# Fitting a minibinder to a bacterial DUF951 protein

The surface this binder covers on its target, a bacterial DUF951 domain-containing protein, centers on strands bearing aromatic and aliphatic side chains. Around them lie part of a helix and loops that offer charged groups, a histidine and a proline.

Target sequence: MGIIKIEVEDILTLKKSHPCGSQQWKVTRIGADIGMKCVKCGHFVMVSRQKLEKAIREINRKGHTLKPIDAIVEIE

The starting design, an 87-residue helical minibinder: MSKKKAIKLLKKALKWVKKEDDIDVLDGFHYVQSVAKDLERDKNTELSDEVTKEILEMRDDIERKAASKVKDKIIKKLEKVINKLEN

Folding the sequences together gives this model.
């Protein structure tokens, strides 16, 4: 079973579309929790990796669009 | 920032922070962070120094801990601040 590899500078598009929320986030920090900034307003938040992985619709990495399944890496 | 605008934005924050899904909670955090930014950028405000300090503390809490760990504290602080602004 693999995990979704998230890298610093990834732009994440999340599954939920909120009328007043950002859908895109720039990853700035990787650890047990993921730190990311809203692309629209620049505000920084932290969210658990497990919660974030379930919410990702799309990853843009260095200009390439990845689906979560295509970003899965083996743990070992 | 006017009291009326602050109350409106903070009530939106409270609605979203109470959501079960932490991703929805982040939308609530954005409203708090936006109010805090406005207060730092423009010192001409109807909000008291005490209320301003409480909002800035909420912004600091949001930026230090994962949403799952901090959202209950933020709910309590939002309720307190909104009550002070309305009364």
């Amino acid at each position: 079973m693999g995990i979704i590899k998230i890298e610093v500078e990834d732009i994440l598009t999340l599954k939920k579309s909120h009328p007043c929320g950002s859908q895109q986030w720039k990853v700035t920090r990787i650890g047990a929790d993921i730190g990311m900034k809203c692309v629209k307003c620049g505000h920084f938040v932290m969210v658990s990796r497990q919660k974030l992985e379930k919410a990702i619709r799309e990853i843009n990495r260095k200009g390439h669009t990845l689906k979560p399944i295509d970003a899965i890496v083996e743990i070992e | 920032m006017s009291k009326k605008k602050a109350i409106k934005l903070l009530k939106k924050a409270l609605k979203w922070v109470k959501k079960e899904d932490d991703i929805d909670v982040l939308d609530g955090f954005h409203y708090v962070q936006s109010v805090a930014k406005d207060l730092e950028r423009d010192k001409n405000t109807e909000l008291s120094d005490e209320v301003t300090k409480e909002i800035l503390e909420m912004r600091d809490d949001i930026e230090r801990k994962a949403a799952s760990k901090v959202k209950d504290k933020i709910i309590k602080k939002l309720e307190k601040v909104i009550n002070k602004l309305e009364n």

All structures here are computed models of the two proteins together, and every outcome is a prediction drawn from them rather than a measurement. Each round makes one replacement in the current lead, the best binder design so far, and is judged against it.

## Round 1: D27->Q

What happens when D27->Q puts a longer, neutral side chain in the binder's second helix? The replacement is predicted to weaken binding greatly. D27 lies against the target's H18 and hydrogen-bonds to it, whereas the variant has no reliably modeled position on the target. Either the added length or the lost charge could be responsible.

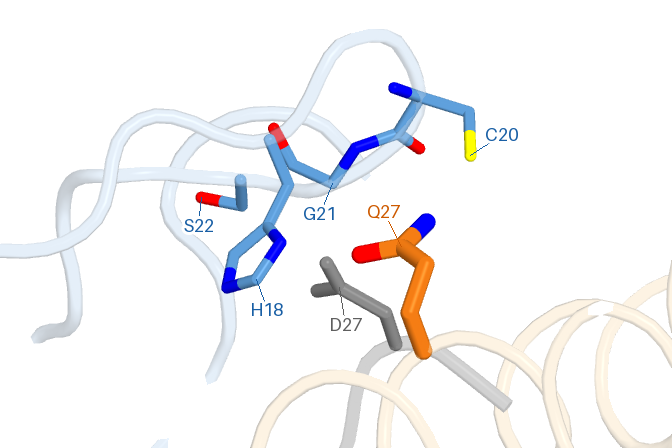
D27->Q overlaid on the earlier pose, with the old side chain gray, the new one orange and target residues H18, C20, G21 and S22 blue. Throughout, dashed lines are the polar contacts of just the one model drawn; only those that persist from model to model count as bonds in the text.

## Round 2: W16->Q

Does the large aromatic ring removed from the first helix by W16->Q matter? Its loss is predicted to be neutral. W16 rests on the target's P19, while glutamine makes no lasting contact. The binder's D27 now meets P19, perhaps compensating, although its L26 loses touch with the target's W25. The current lead keeps tryptophan.

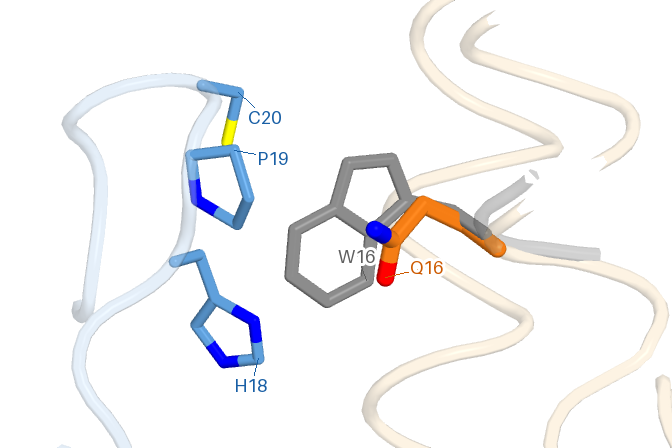
W16->Q beside the target's H18, P19 and C20.

## Round 3: D24->Y

How does the second helix respond to an aromatic ring, as in D24->Y? This variant is expected to be a far weaker binder. D24 forms a salt bridge with the target's K16, and touches and hydrogen-bonds to its H18. With tyrosine, no convincing complex emerges, plausibly because a bulky, neutral ring cannot replace that charge pair.

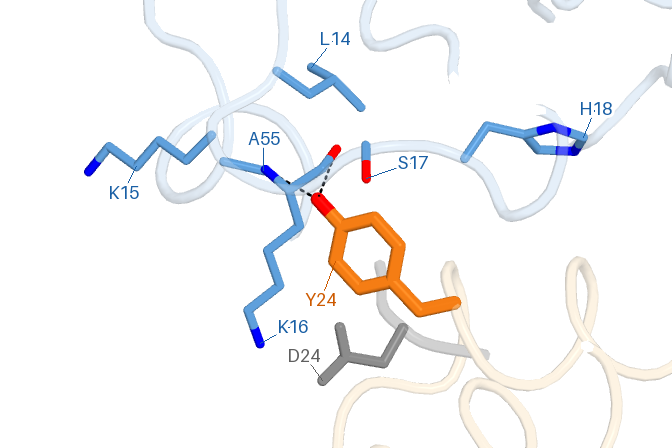
D24->Y with target residues including L14, K16, H18 and A55.

## Round 4: D24->H

And what of a smaller, more polar ring, D24->H? It too is predicted to be severely damaging. Histidine can form hydrogen bonds, yet the binder's placement again becomes uncertain. Together, the two variants suggest that the target's K16 and H18 favor a short, negatively charged partner.

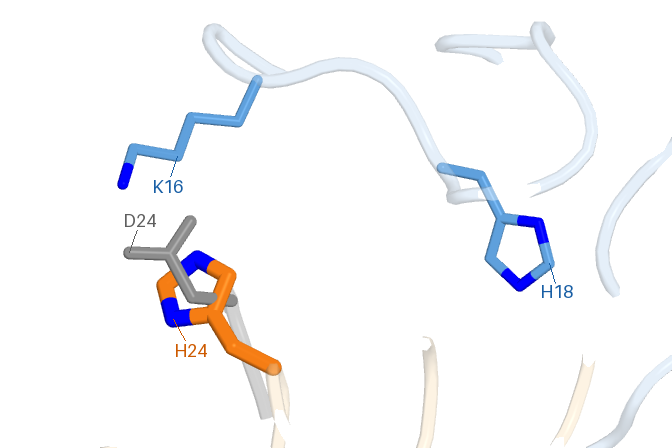
D24->H next to K16 and H18 of the target.

## Round 5: K37->R

Can exchanging one positive residue for another, K37->R, make a difference? It is predicted to strengthen binding, and the variant becomes the current lead. From the second helix, lysine only grazes the target's C41 and H43. Arginine hydrogen-bonds to the C41 backbone and to H43, and also lies against H43. Its longer reach and flat guanidinium group, rich in hydrogen-bond donors, probably explain the gain.

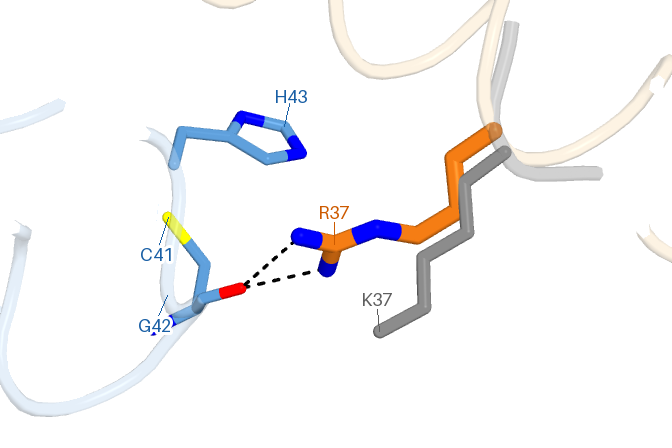
K37->R with the target's C41, G42 and H43.

## Round 6: K15->N

What follows from K15->N in the first helix? The replacement is expected to reduce affinity. Neither residue keeps contact with the target, so the interface offers no explanation. Asparagine suits helices less well than lysine, and may unsettle the binder's own fold.

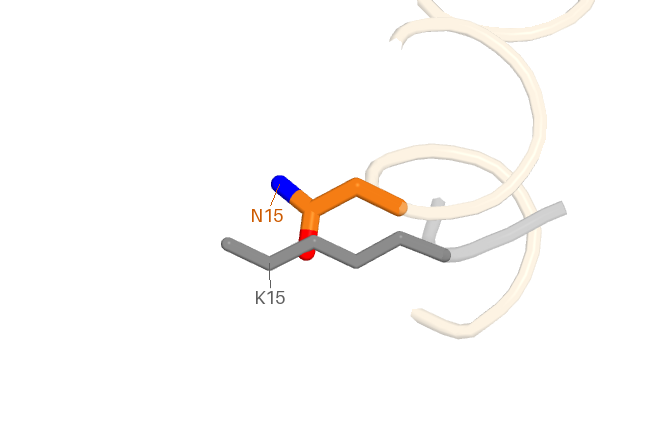
K15->N, with no target residue near enough to draw.

## Round 7: I62->L

Is I62->L, which merely moves a branch on a side chain in the third helix, consequential? It is predicted to be strongly deleterious. I62 only brushes the target's F44 and M46, yet the leucine variant cannot be placed with confidence. Such light contacts hardly explain this; altered packing within the binder is one possibility.

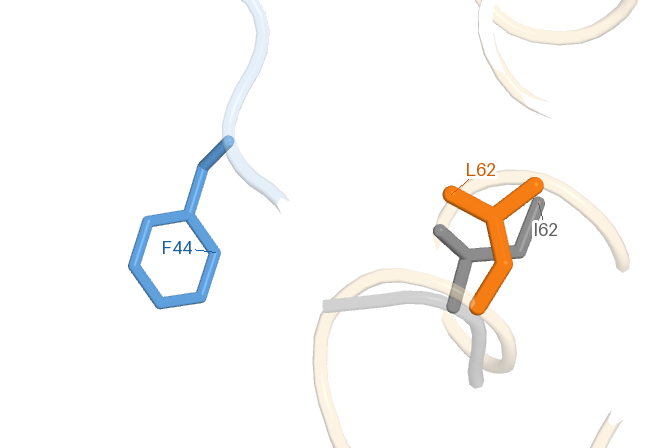
I62->L near the target's F44.

## Round 8: D27->N

What if D27->N removes the charge but preserves the length? This is predicted to be beneficial, and N27 joins R37 in the current lead. In the design carrying R37, D27 sits against the target's P19, as does asparagine. Meanwhile, the binder's I23 and D24 gain packing against the target's K16. Length rather than lost charge therefore seems the likelier problem with glutamine, although that was tried before R37 was present.

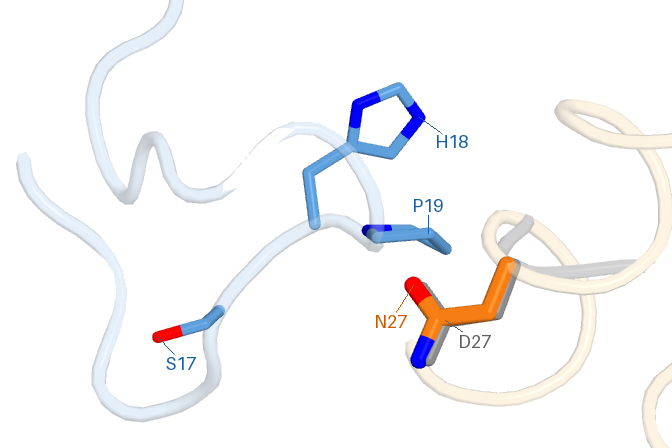
D27->N alongside target residues S17, H18 and P19.

## Round 9: L26->I

How does an exchange of isomers, L26->I, fare in the second helix? It is expected to reduce affinity sharply. L26 presses against V45 on a target strand, while isoleucine leaves the binding mode unresolved. Hydrophobicity hardly changes, so the shape of the side chain is the probable cause.

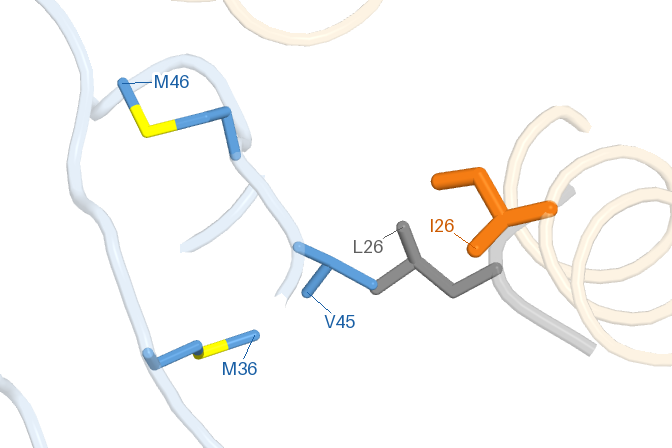
L26->I superimposed on the earlier pose, with the target's M36, V45 and M46.

## Round 10: R64->P

What does R64->P do at the end of the third helix? A much weaker binder is expected. Arginine has only glancing contact with the target's M46, but with proline no dependable complex is modeled. Proline lacks a backbone amide hydrogen and restricts the chain, so it may distort the helix and the following loop.

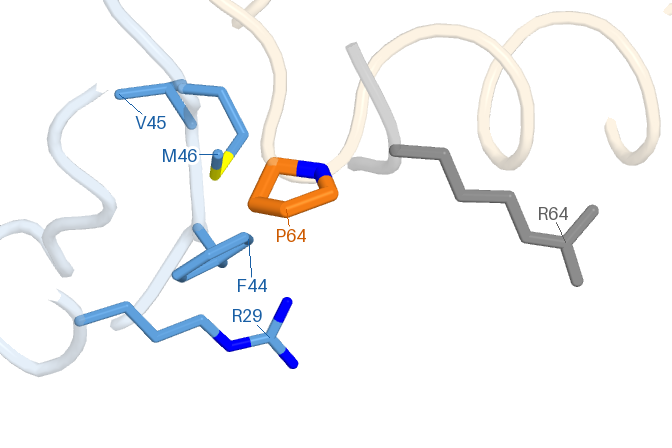
R64->P laid over the earlier pose, near target residues R29, F44, V45 and M46.

## Round 11: A66->Y

What comes of placing a large side chain in that loop with A66->Y? The replacement is predicted to be highly damaging. Alanine's methyl group nestles against the target's D33 and V47. The tyrosine variant finds no well-defined fit, which suggests too little room for its ring.

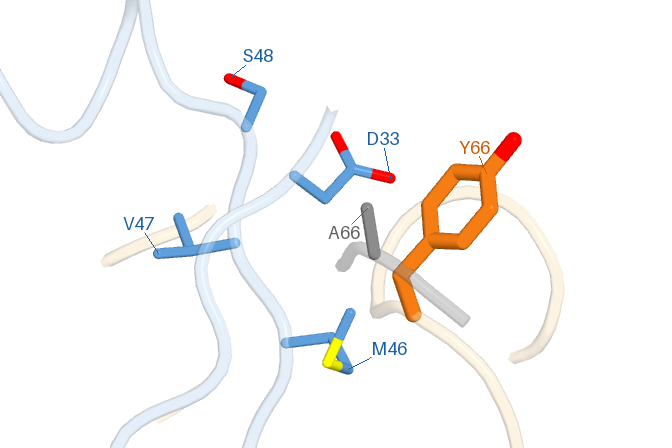
A66->Y among the target's D33, M46, V47 and S48.

## Round 12: D21->P

How about stiffening the loop before the second helix with D21->P? This is predicted to weaken binding substantially. D21 forms a salt bridge with the target's K16, and with proline the arrangement of the complex becomes doubtful. The lost charge, the constrained backbone or both may be at fault.

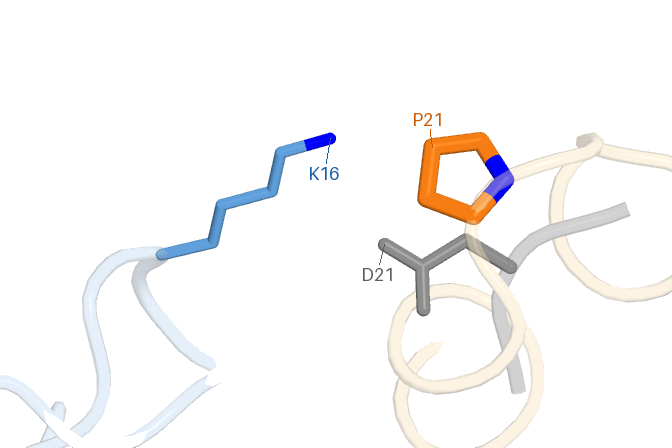
D21->P and the target's K16.

## Round 13: A66->P

Does proline behave the same way in the other loop, as A66->P? Here it is predicted to be tolerated. Proline keeps alanine's contacts with the target's D33 and V47 and adds M46, while the binder's K69 loses its salt bridge to D33. A compact ring apparently fits where tyrosine does not. With no clear gain, alanine stays.

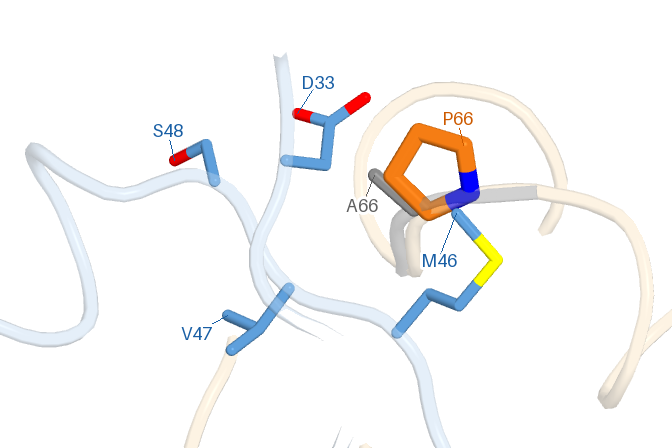
A66->P with target residues D33, M46, V47 and S48.

## Round 14: K69->N

How much rides on the charge that K69->N takes from the fourth helix? Affinity is expected to stay about the same. Lysine's salt bridge to the target's D33 disappears, and asparagine finds no steady partner. This pair seems to contribute little, as is common when water competes for charged groups. K69 is retained.

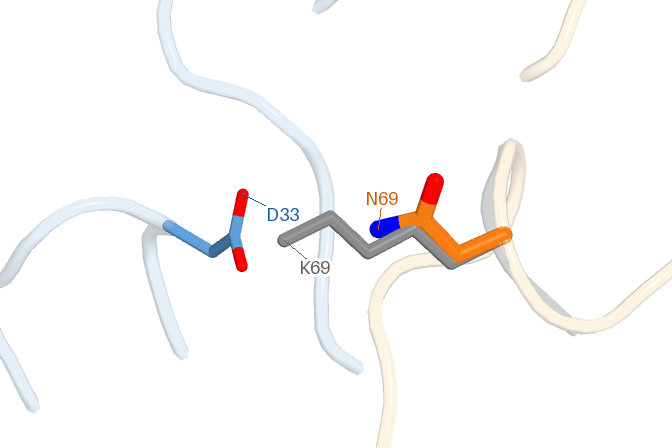
K69->N near D33 of the target.

## Round 15: R64->K

What about a conservative replacement at position 64, R64->K? It is predicted to be neutral and is not carried forward. Lysine skims the target's M46 just as arginine does, and the binder's N27 gains a hydrogen bond to the backbone of the target's S17. This fits the idea that proline's trouble here lies in backbone geometry.

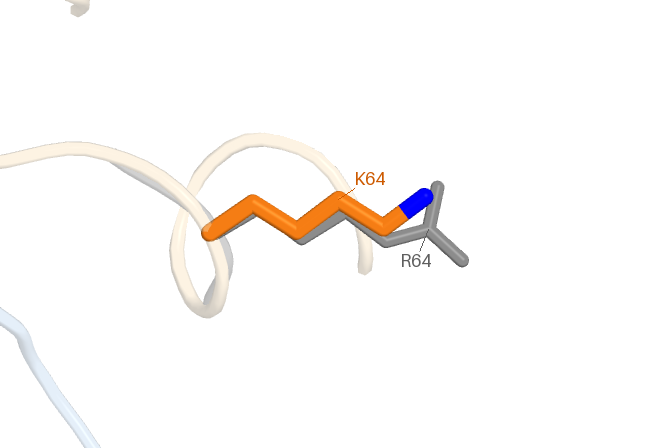
R64->K, with no target residue within drawing distance.

## Round 16: K65->S

Does shortening the neighboring loop residue through K65->S change anything? The variant is expected to bind about as well as the current lead, which stands. Both side chains make only marginal contact with the target's M46, so neither length nor charge appears important here.

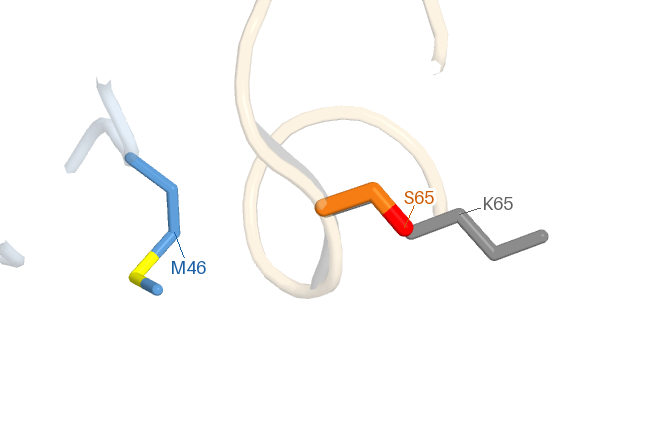
K65->S beside the target's M46.

## Round 17: H30->I

What results when H30->I makes the second helix more hydrophobic? The replacement is predicted to be tolerated, without advantage. Histidine touches the target's H18, P19 and H43; isoleucine keeps P19 and H43 but trades H18 for W25. The binder's N27 picks up H18 and a hydrogen bond to the target's S17 backbone. These shifts may balance out, and H30 remains.

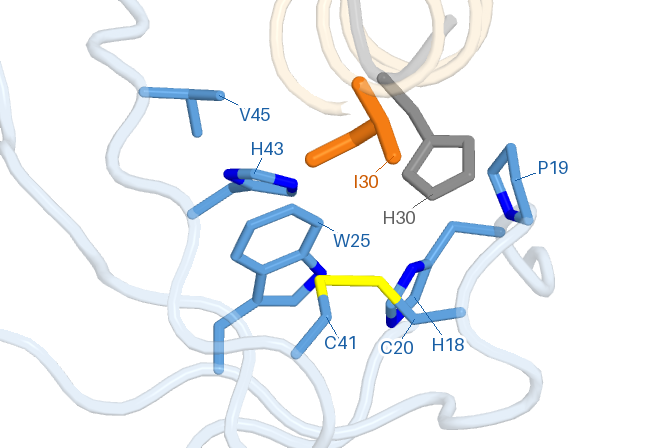
H30->I amid target residues including H18, P19, W25 and H43.

## Round 18: D22->M

And a long, nonpolar side chain at the start of that helix, D22->M? It is predicted to be deleterious. Aspartate lies against the target's K51, and methionine reaches V47 and L52 as well. Elsewhere, binder N27 gains its bond to the target's S17 backbone, but packing is lost between binder D24 and target K16, and between binder A66 and target D33. Those losses, or removing a negative charge beside K51, may outweigh the added contact.

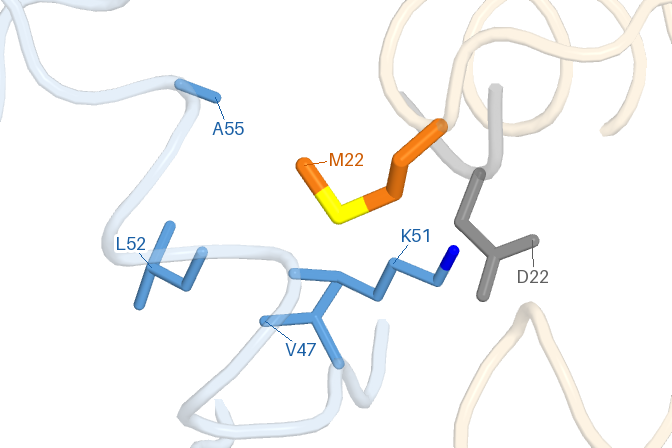
D22->M with the target's V47, K51, L52 and A55.

## Round 19: L26->V

How does a smaller branched residue, L26->V, compare? It is expected to enhance affinity, and the variant becomes the current lead. Valine retains contact with the target's V45 and adds W25, while the binder's N27 gains packing against the target's H18 and a hydrogen bond to its S17 backbone. Valine branches at the same carbon as isoleucine, so branching alone cannot explain round 9. Its smaller size may let the helix settle more snugly.

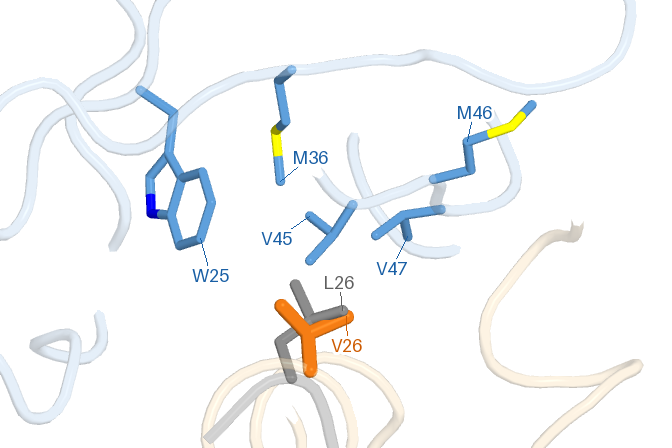
L26->V with target residues W25, M36, V45, M46 and V47.

## The best design and what the target favors

The highest-ranked design carries L26->V/D27->N/K37->R and is expected to be a far stronger binder than the start.

Its sequence: MSKKKAIKLLKKALKWVKKEDDIDVVNGFHYVQSVARDLERDKNTELSDEVTKEILEMRDDIERKAASKVKDKIIKKLEKVINKLEN

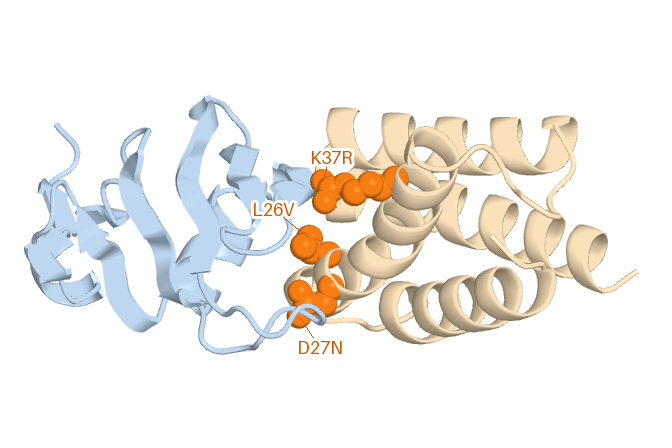
The whole final complex, with the target pale blue, the binder pale orange and the side chains of L26->V/D27->N/K37->R as orange spheres.

The predictions favor an interface carried mainly by the binder's second helix. They prefer a small hydrophobic valine at 26 against the target's W25 and V45, a short neutral amide at 27 along its S17 to P19 loop, and arginine at 37 to hydrogen-bond with its C41 backbone and H43. They also favor keeping aspartates at binder positions 21 and 24 beside the target's K16, and at 22 beside its K51.

Binder position 66 suits a compact residue, either alanine or proline. The binder's I23, Y31, Q33, E63 and A67 also meet the target, though their preferences are untested, while positions 16, 30, 65 and 69 each accept the replacement tried.

The models argue against rings at binder position 24, isoleucine at 26, glutamine at 27, methionine at 22, tyrosine at 66, and proline at 21 or 64. They also favor keeping the binder's K15 and I62, even though these make little or no contact with the target.